Client: The target is the ribonuclease P protein component from Pseudomonadota, and the binder is a nanobody.
Target sequence: MAVRVRRLMVRSDFLKVKLGRRASTQSFVVQYLDVEAEDGLAVGFTASTKGVGNAVARNRARRRLKAVFDEVCRLNPDAAGQGKWLVLVAKAPILEIDYKYLVKDMRKALTEAGITC
Starting nanobody, the first parent: QVQLQESGGGLVQAGGSLRLSCAASERTSRLYSVGWFRQGPGKEREFAAAILRIDDSTYYADSVKGRFTISRDNDKNTVYLQMNSLKPDDTAVYYCAASPRVLIRGIRDESKYNYWGQGTQVTVSS

Predicted starting complex, target first:
Amino acid sequence: MAVRVRRLMVRSDFLKVKLGRRASTQSFVVQYLDVEAEDGLAVGFTASTKGVGNAVARNRARRRLKAVFDEVCRLNPDAAGQGKWLVLVAKAPILEIDYKYLVKDMRKALTEAGITC
Amino acid sequence: QVQLQESGGGLVQAGGSLRLSCAASERTSRLYSVGWFRQGPGKEREFAAAILRIDDSTYYADSVKGRFTISRDNDKNTVYLQMNSLKPDDTAVYYCAASPRVLIRGIRDESKYNYWGQGTQVTVSS
């Protein structure tokens, strides 16, 4: 009975995670919060106008973050059983950074947050 | 190791008020979920109220909503339970409990709390 990685969808949950801890990279930040193990792993993706730009840029930023998170973590069957909430917050460099460095940065940041992928 | 100490219990007439305190031996900043549970005579222990440190979200049992208010003072590592309009049915031993994790679905579940105080008696007379 595998627990799937969930999407954070509720604004108040994003606000709770924002008050937690963080691991930063050159192109994004991982905000994270320790929750009960039974709640599993949940992830949200955000990009702000001030940090990234217009709606097109923000949508691209979120898509890149989601793609790399899926590759690095979500598709690993062992990832979902962890009691963590994450919010991945884009920075402007996310739009230009080479994907291979984005993958490397994601692995490092998730390890810093204590997430097994 | 976290130790929790309740205080403020006692005897009060119906309709009266009491304020319970729960002091932690270490900073409450490391205890993300703090709650109050109570056990009346011959009853199972039940959830009364809880507060999340991260955003001060509060949760109450239906039986106490509108009458009890949970709050915290980070500077004193203390959580309070203000109990107003007390009824004889509120007579119980009140326990403070805490978890180092943010409790979501389990905020009302006593099995999710790692640290427990010894309890303080509240008696509400007619």
Structures and outcomes alike are a prediction model's view of the interface, not laboratory results. The first mutant combines S57W, L103P and G106N. How does it fare?

Consultant: It ranks far lower than the parent, so the parent stays. In the parent, S57 in CDR2 grazes the target's K16, L103 in CDR3 grazes E36, and the backbone of G106, also in CDR3, hydrogen-bonds to E36. The model finds no dependable placement for the mutant, so its new contacts can't be read. One plausible factor is proline, which restricts the backbone of a loop that relies on backbone bonds, but the three mutations aren't separated.

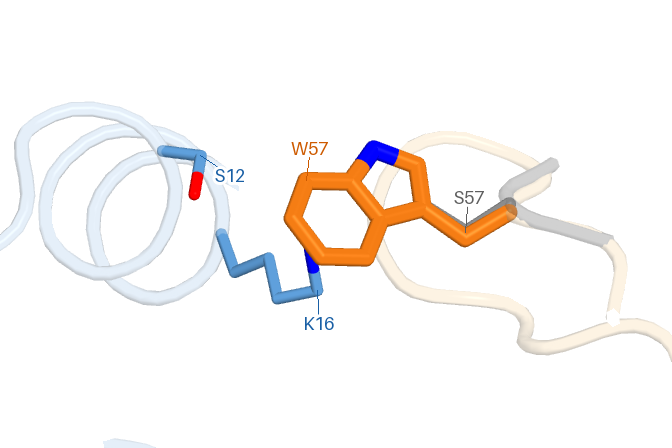
S57W in the binder, modelled onto the parent's pose, with target residues S12 and K16. Here and below, any dashes link polar atoms that lie close in one sampled model; some don't hold up in repeat predictions, and the text doesn't count them.

Client: What do L52Y and S57N do, both in CDR2?

Consultant: Predicted binding is essentially unchanged, and the parent is kept. L52 and S57 each touch the target's K16 only lightly, and so do Y52 and N57. The likely reading is that swaps at such lightly used positions have little to gain or lose, provided the new side chain fits.

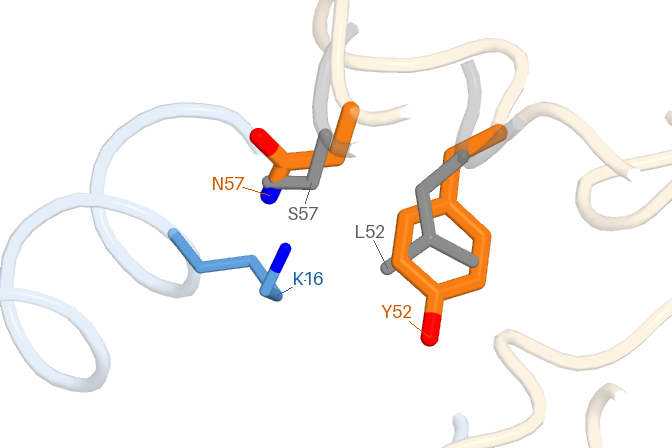
L52Y and S57N in the binder, beside target residue K16.

Client: Next, I54R in CDR2 with I104V in CDR3?

Consultant: This pair is predicted to be very harmful, and the parent stands. I54 is a greasy side chain resting against the target's K16, L19 and L33. I104 lies against V35 and W85, while its backbone bonds to E36. The mutant has no trustworthy pose. Arginine probably suits the first site poorly, since it puts a positive charge near K16, which is also positive. I104V may contribute too.

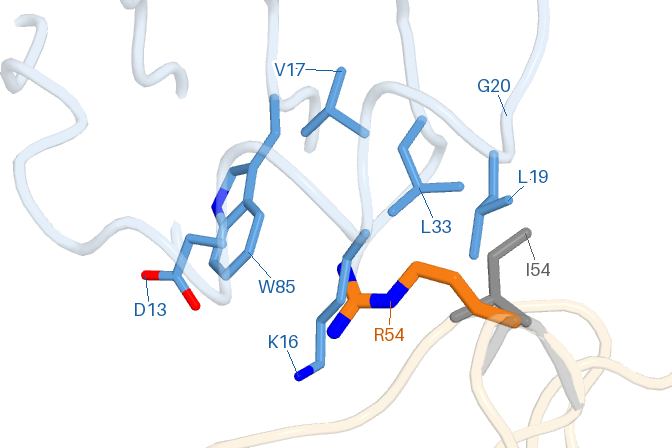
I54R in the binder, modelled onto the parent's pose, with target residues D13, K16, V17, L19, G20, L33 and W85.

Client: And D55A in CDR2, with R101G and I104F in CDR3?

Consultant: Predicted affinity falls sharply, so the parent is retained. D55 forms a salt bridge with the target's K16. The R101 side chain hydrogen-bonds to the backbone of V35 and G83 and lies along V35. Alanine and glycine can't replace those polar contacts, which probably matters here. With the pose unresolved, the effect of I104F can't be judged.

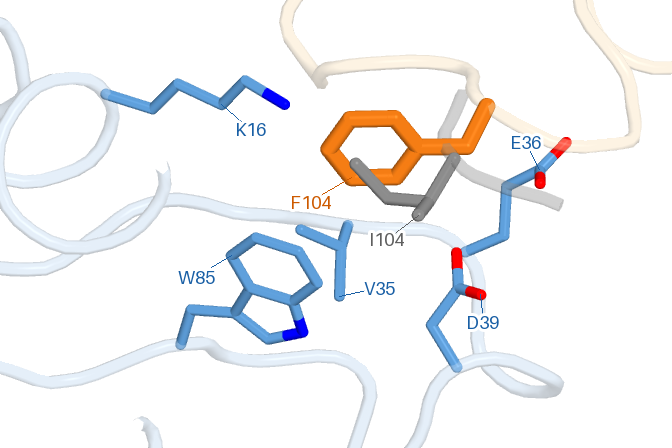
I104F in the binder, with target residues K16, V35, E36, D39 and W85.

Client: How about L52P and Y59W in CDR2, plus R105G in CDR3?

Consultant: It ranks far below the parent, which carries on. L52 and Y59 only brush the target's K16. R105 does more: it forms a salt bridge with D39, and its backbone bonds to E36, although its charge also sits near the like-charged R6. Glycine has no charge to offer D39, a likely part of the loss. The new proline could also disturb CDR2, and the model settles on no clear pose.

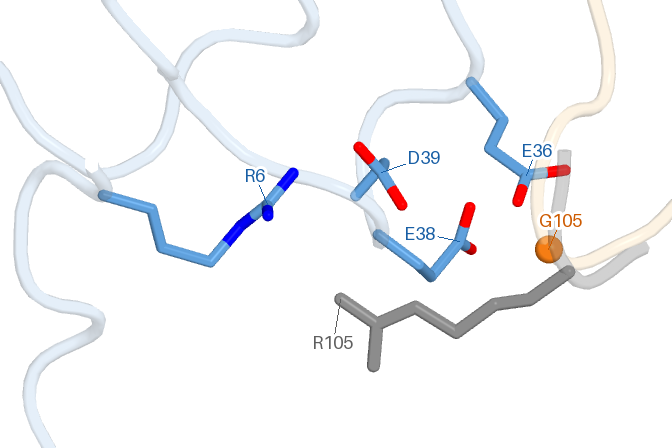
R105G in the binder, modelled onto the parent's pose, with target residues R6, E36, E38 and D39.

Client: Then I54F, R101K and K112F?

Consultant: Binding is predicted to be badly impaired, and the parent remains. I54 fills a spot against the target's K16, L19 and L33, R101 holds the V35 and G83 backbone, and K112 in CDR3 forms a salt bridge with E38. Phenylalanine at 112 gives up that charge pairing, which plausibly hurts. Phenylalanine at 54 stays greasy but is bulkier, and no reliable pose shows whether it fits.

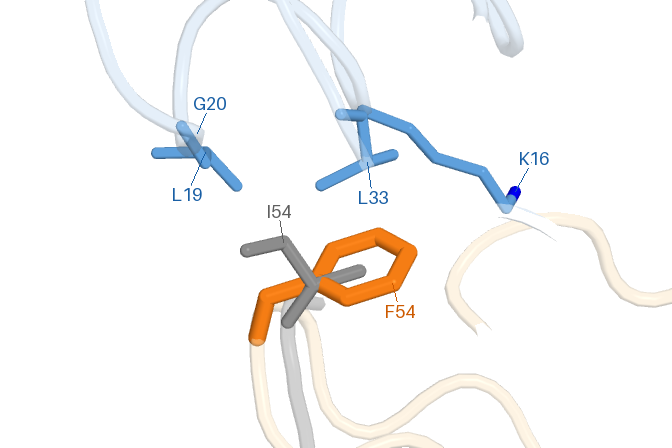
I54F in the binder, modelled onto the parent's pose, with target residues K16, L19, G20 and L33.

Client: What about R101G with V102L, neighbours in CDR3?

Consultant: This mutant ranks far lower, and the parent is unchanged. V102 lies against the target's L33, and its backbone pairs with the backbones of D34 and E36. Leucine keeps the greasy character, whereas glycine removes the whole R101 side chain and its hydrogen bonds. That makes R101G the likelier culprit, though the pair alone doesn't prove it, and the new pose is unreliable.

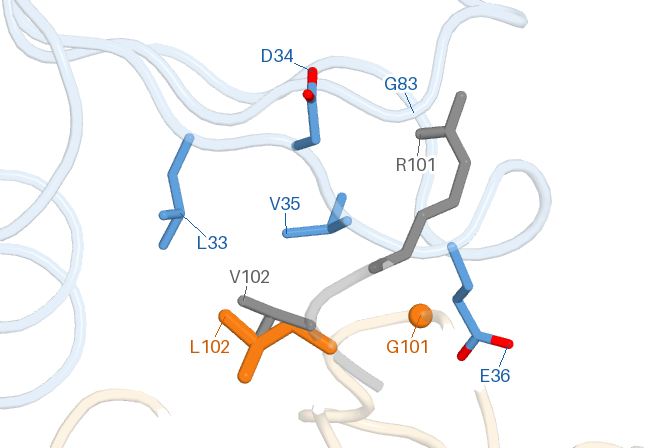
R101G and V102L in the binder, with target residues L33, D34, V35, E36 and G83.

Client: D55R in CDR2 together with G106W in CDR3?

Consultant: The pair is predicted to be strongly harmful, so the parent holds. D55R reverses the charge that pairs with the target's K16, so attraction would probably become repulsion. G106W puts a large side chain where there was none, beside a backbone bond to E36. Either could be at fault, and the model offers no convincing pose to decide between them.

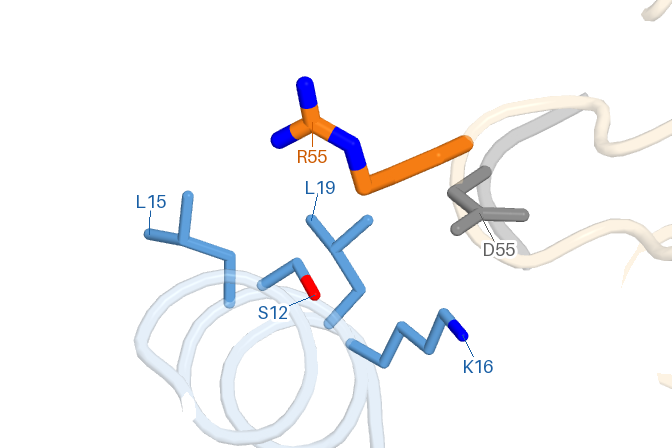
D55R in the binder, with target residues S12, L15, K16 and L19.

Client: And Y59R, R101K and I104V?

Consultant: It ranks lower, though this time the pose is readable. The parent stays. R59 loses the light touch on the target's K16. K101 rests against D34 and V35 but no longer bonds to the backbone of V35 and G83. V104 keeps its backbone bond to E36 but drops V35 and W85, and V102 loses its own backbone pairing with E36. Valine is smaller than isoleucine, which may explain the lost packing at 104.

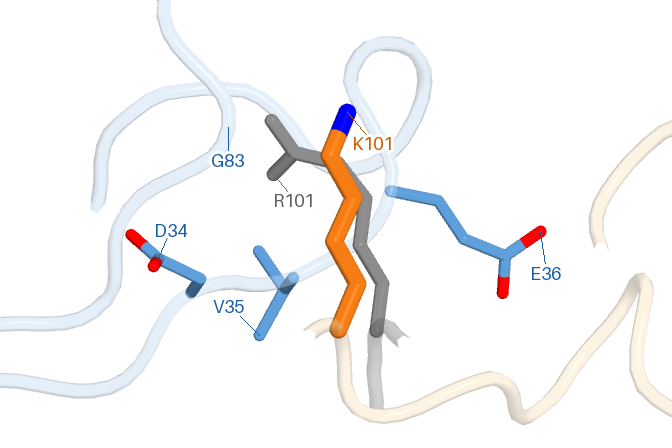
R101K in the binder, with target residues D34, V35, E36 and G83.

Client: L52Q in CDR2 with V102L in CDR3?

Consultant: This one ranks higher and becomes the parent. Q52 has no lasting contact of its own. L102 keeps the backbone pairing with the target's D34 and E36 and shifts its packing from L33 to V35. Elsewhere, Y32 in CDR1 now covers L33 as I54 leaves it, and I104 gains E36. Leucine's extra size may help it reach V35, but the credit belongs to the pair.

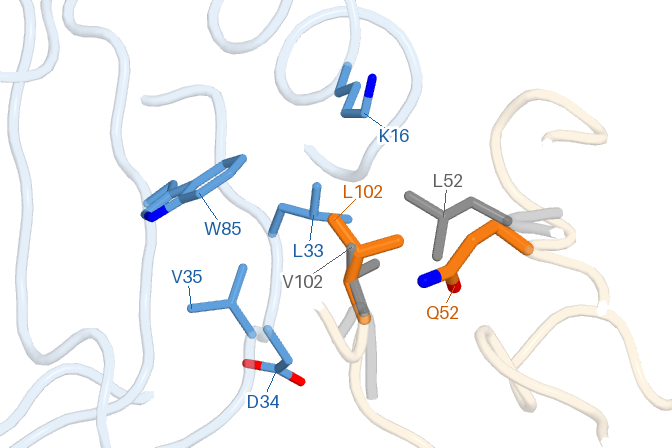
L52Q and V102L in the binder, with target residues K16, L33, D34, V35 and W85.

Client: On that new parent, R30S and Y32I in CDR1, with L102F in CDR3?

Consultant: Predicted affinity is about the same, so the L52Q and V102L parent is kept. S30 is no longer near the target's like-charged R21, and I32 loses L33. F102 lies against K16 and L33 but keeps backbone pairing only with D34, and D55 loses its salt bridge with K16. The new greasy contacts may roughly offset the lost polar ones.

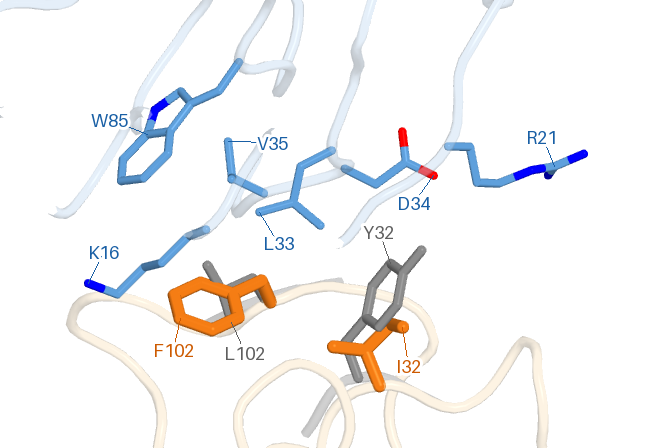
Y32I and L102F in the binder, with target residues K16, R21, L33, D34, V35 and W85.

Client: Y32I again, now with R101G and G106D?

Consultant: Predicted binding is greatly reduced, and the parent stays. Y32 covers the target's L33, R101 holds the V35 and G83 backbone and lies along D34 and V35, and G106 bonds to E36 through its backbone. Aspartate at 106 brings a negative charge towards E36, also negative, which is probably unfavourable. Losing R101 is an equally plausible cause, and the pose is too uncertain to tell.

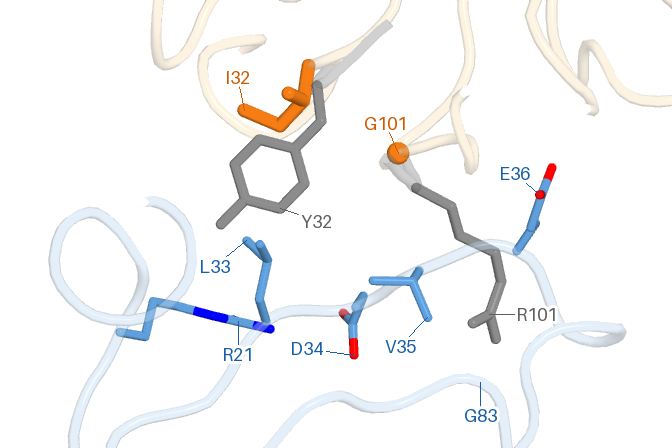
Y32I and R101G in the binder, modelled onto the parent's pose, with target residues R21, L33, D34, V35, E36 and G83.

Client: What happens with D55Y, R101M and R105H?

Consultant: The mutant ranks lower, and the parent is retained. Y55 lies against the target's K16 and L19 but gives up the salt bridge. M101 still covers D34 and V35 without the hydrogen bonds to V35 and G83. H105 swaps its salt bridge with D39 for a hydrogen bond and also touches E36. The mutant keeps plenty of packing, so the lost charge pairs and hydrogen bonds are the likelier problem.

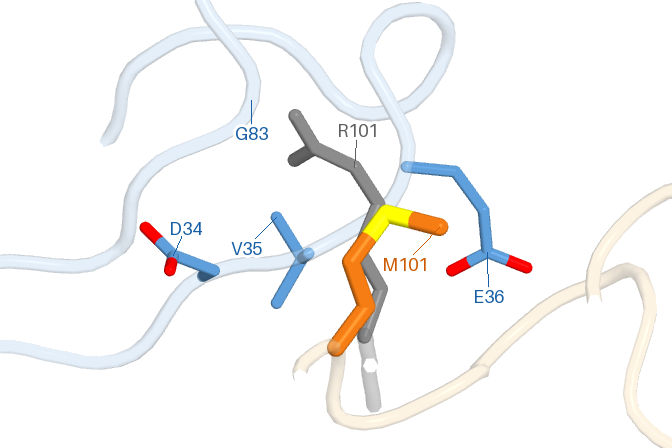
R101M in the binder, with target residues D34, V35, E36 and G83.

Client: R101I, R105K and G106R, all in CDR3?

Consultant: Binding is predicted to be impaired, so the parent goes on. I101 packs against the target's D34, V35 and E36 but can't make arginine's hydrogen bonds. K105 keeps its positive charge yet loses the salt bridge with D39. R106 keeps the backbone bond to E36 and adds side-chain contact there. That gain evidently doesn't make up for the rest, and the lost polar contacts at 101 and 105 are the probable reason.

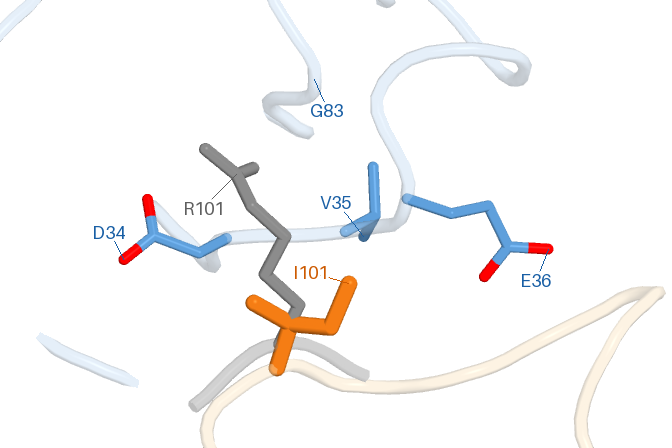
R101I in the binder, with target residues D34, V35, E36 and G83.

Client: And Y32S, R105H and G106F?

Consultant: This mutant is predicted to be very harmful, and the parent stands. Y32 covers the target's L33, R105 pairs with D39, and G106 bonds to E36 through its backbone. Serine is too small and polar to replace tyrosine's cover, and phenylalanine offers no charge to the acidic surroundings of 106. Both may count, but without a dependable pose the contacts can't settle it.

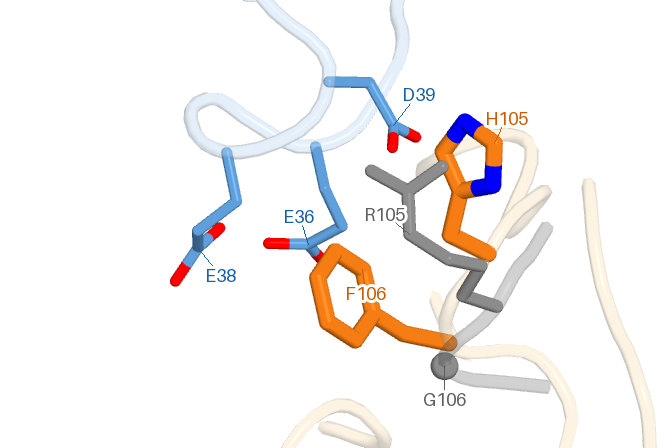
R105H and G106F in the binder, with target residues E36, E38 and D39.

Client: V34M in CDR1, with I104F and G106K in CDR3?

Consultant: It is predicted to improve binding and becomes the new parent. Position 34 has no steady target contact before or after. F104 keeps the backbone bond to the target's E36 and the packing on E36 and W85, and adds D39. K106 also keeps its backbone bond, while its side chain now reaches E36 and E38. A positive charge beside two acids is a sensible fit, and an aromatic ring suits W85, though the mutations aren't tested apart.

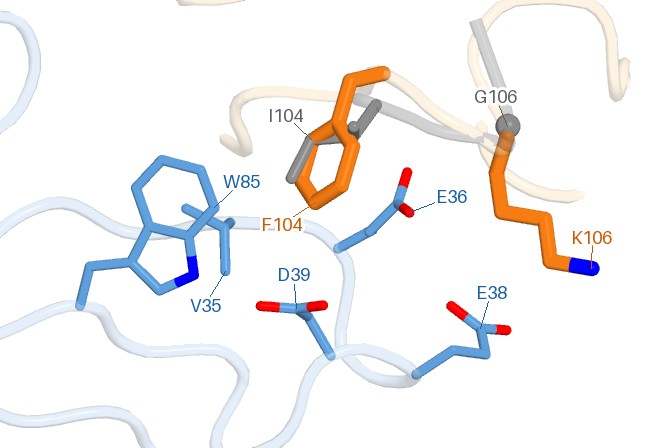
I104F and G106K in the binder, with target residues V35, E36, E38, D39 and W85.

Client: On this parent, Y32E and S33T in CDR1, with I54V in CDR2?

Consultant: The mutant ranks higher and replaces the parent. E32 only skims the target's L33 and D34, where Y32 had packed on L33, and T33 makes no steady contact. V54 keeps the packing on K16 and L19. The visible gains lie elsewhere: Q52 and S57 now both hydrogen-bond to K16. Those polar contacts may explain the rise, but the model doesn't show which mutation brings them about.

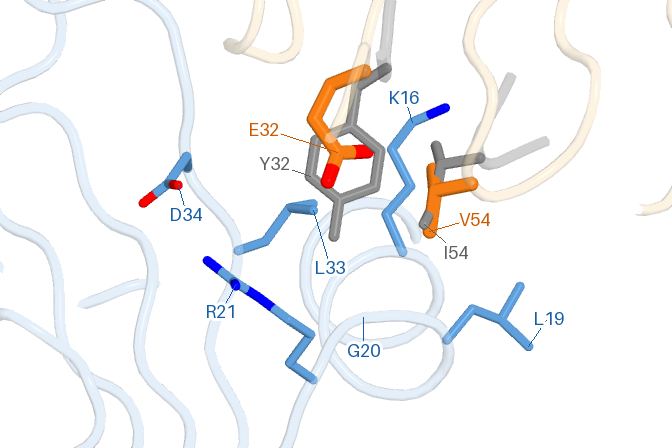
Y32E and I54V in the binder, with target residues K16, L19, G20, R21, L33 and D34.

Client: So which design is best overall, and what does this target want?

Consultant: That last mutant is the best, predicted to bind far better than the starting design. It carries Y32E, S33T, V34M, L52Q, I54V, V102L, I104F and G106K.
Best design: QVQLQESGGGLVQAGGSLRLSCAASERTSRLETMGWFRQGPGKEREFAAAIQRVDDSTYYADSVKGRFTISRDNDKNTVYLQMNSLKPDDTAVYYCAASPRLLFRKIRDESKYNYWGQGTQVTVSS

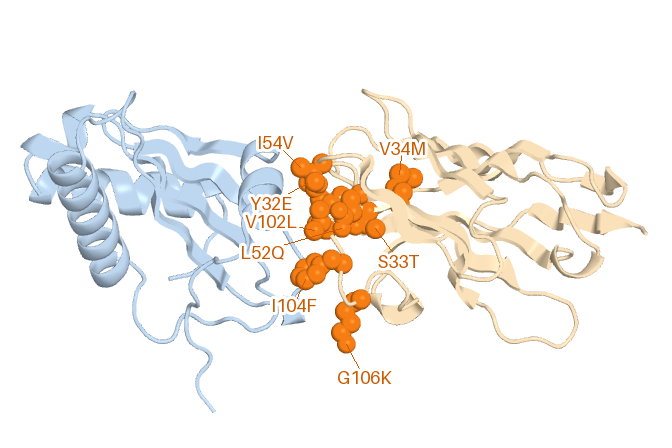
The whole complex, with the target in pale blue, the binder in pale orange, and the side chains that differ from the start as orange spheres.

Consultant: The predictions favor a binder that answers two features of the target: the positive K16, and the stretch from L33 to D39 with its acids.

At K16, they favor keeping D55 for its charge; every mutant that replaces it ranks lower, always alongside other mutations. Q52 and S57 add polar contacts. Position 54 wants a modest greasy side chain: isoleucine and valine serve, while arginine and phenylalanine appear only in mutants that fall sharply.

In CDR3, R101 and R105 look most worth keeping. Every mutant that changes either one ranks lower, even when lysine keeps the charge, though neither is tested alone. Position 102 suits a greasy side chain with its backbone pairing intact. Position 104 appears to favor phenylalanine near W85, although that mutation also occurs in a failed combination. At 106, lysine suits E36 and E38, but arginine sits in a lower-ranked mutant, so charge alone is no guarantee. K112 is worth keeping for E38.

What to avoid is positive charge at 54 or 55, negative charge at 106, and the loss of the arginines at 101 and 105. Proline at 52 or 103 is also a poor bet, since both appear only in mutants that rank far lower.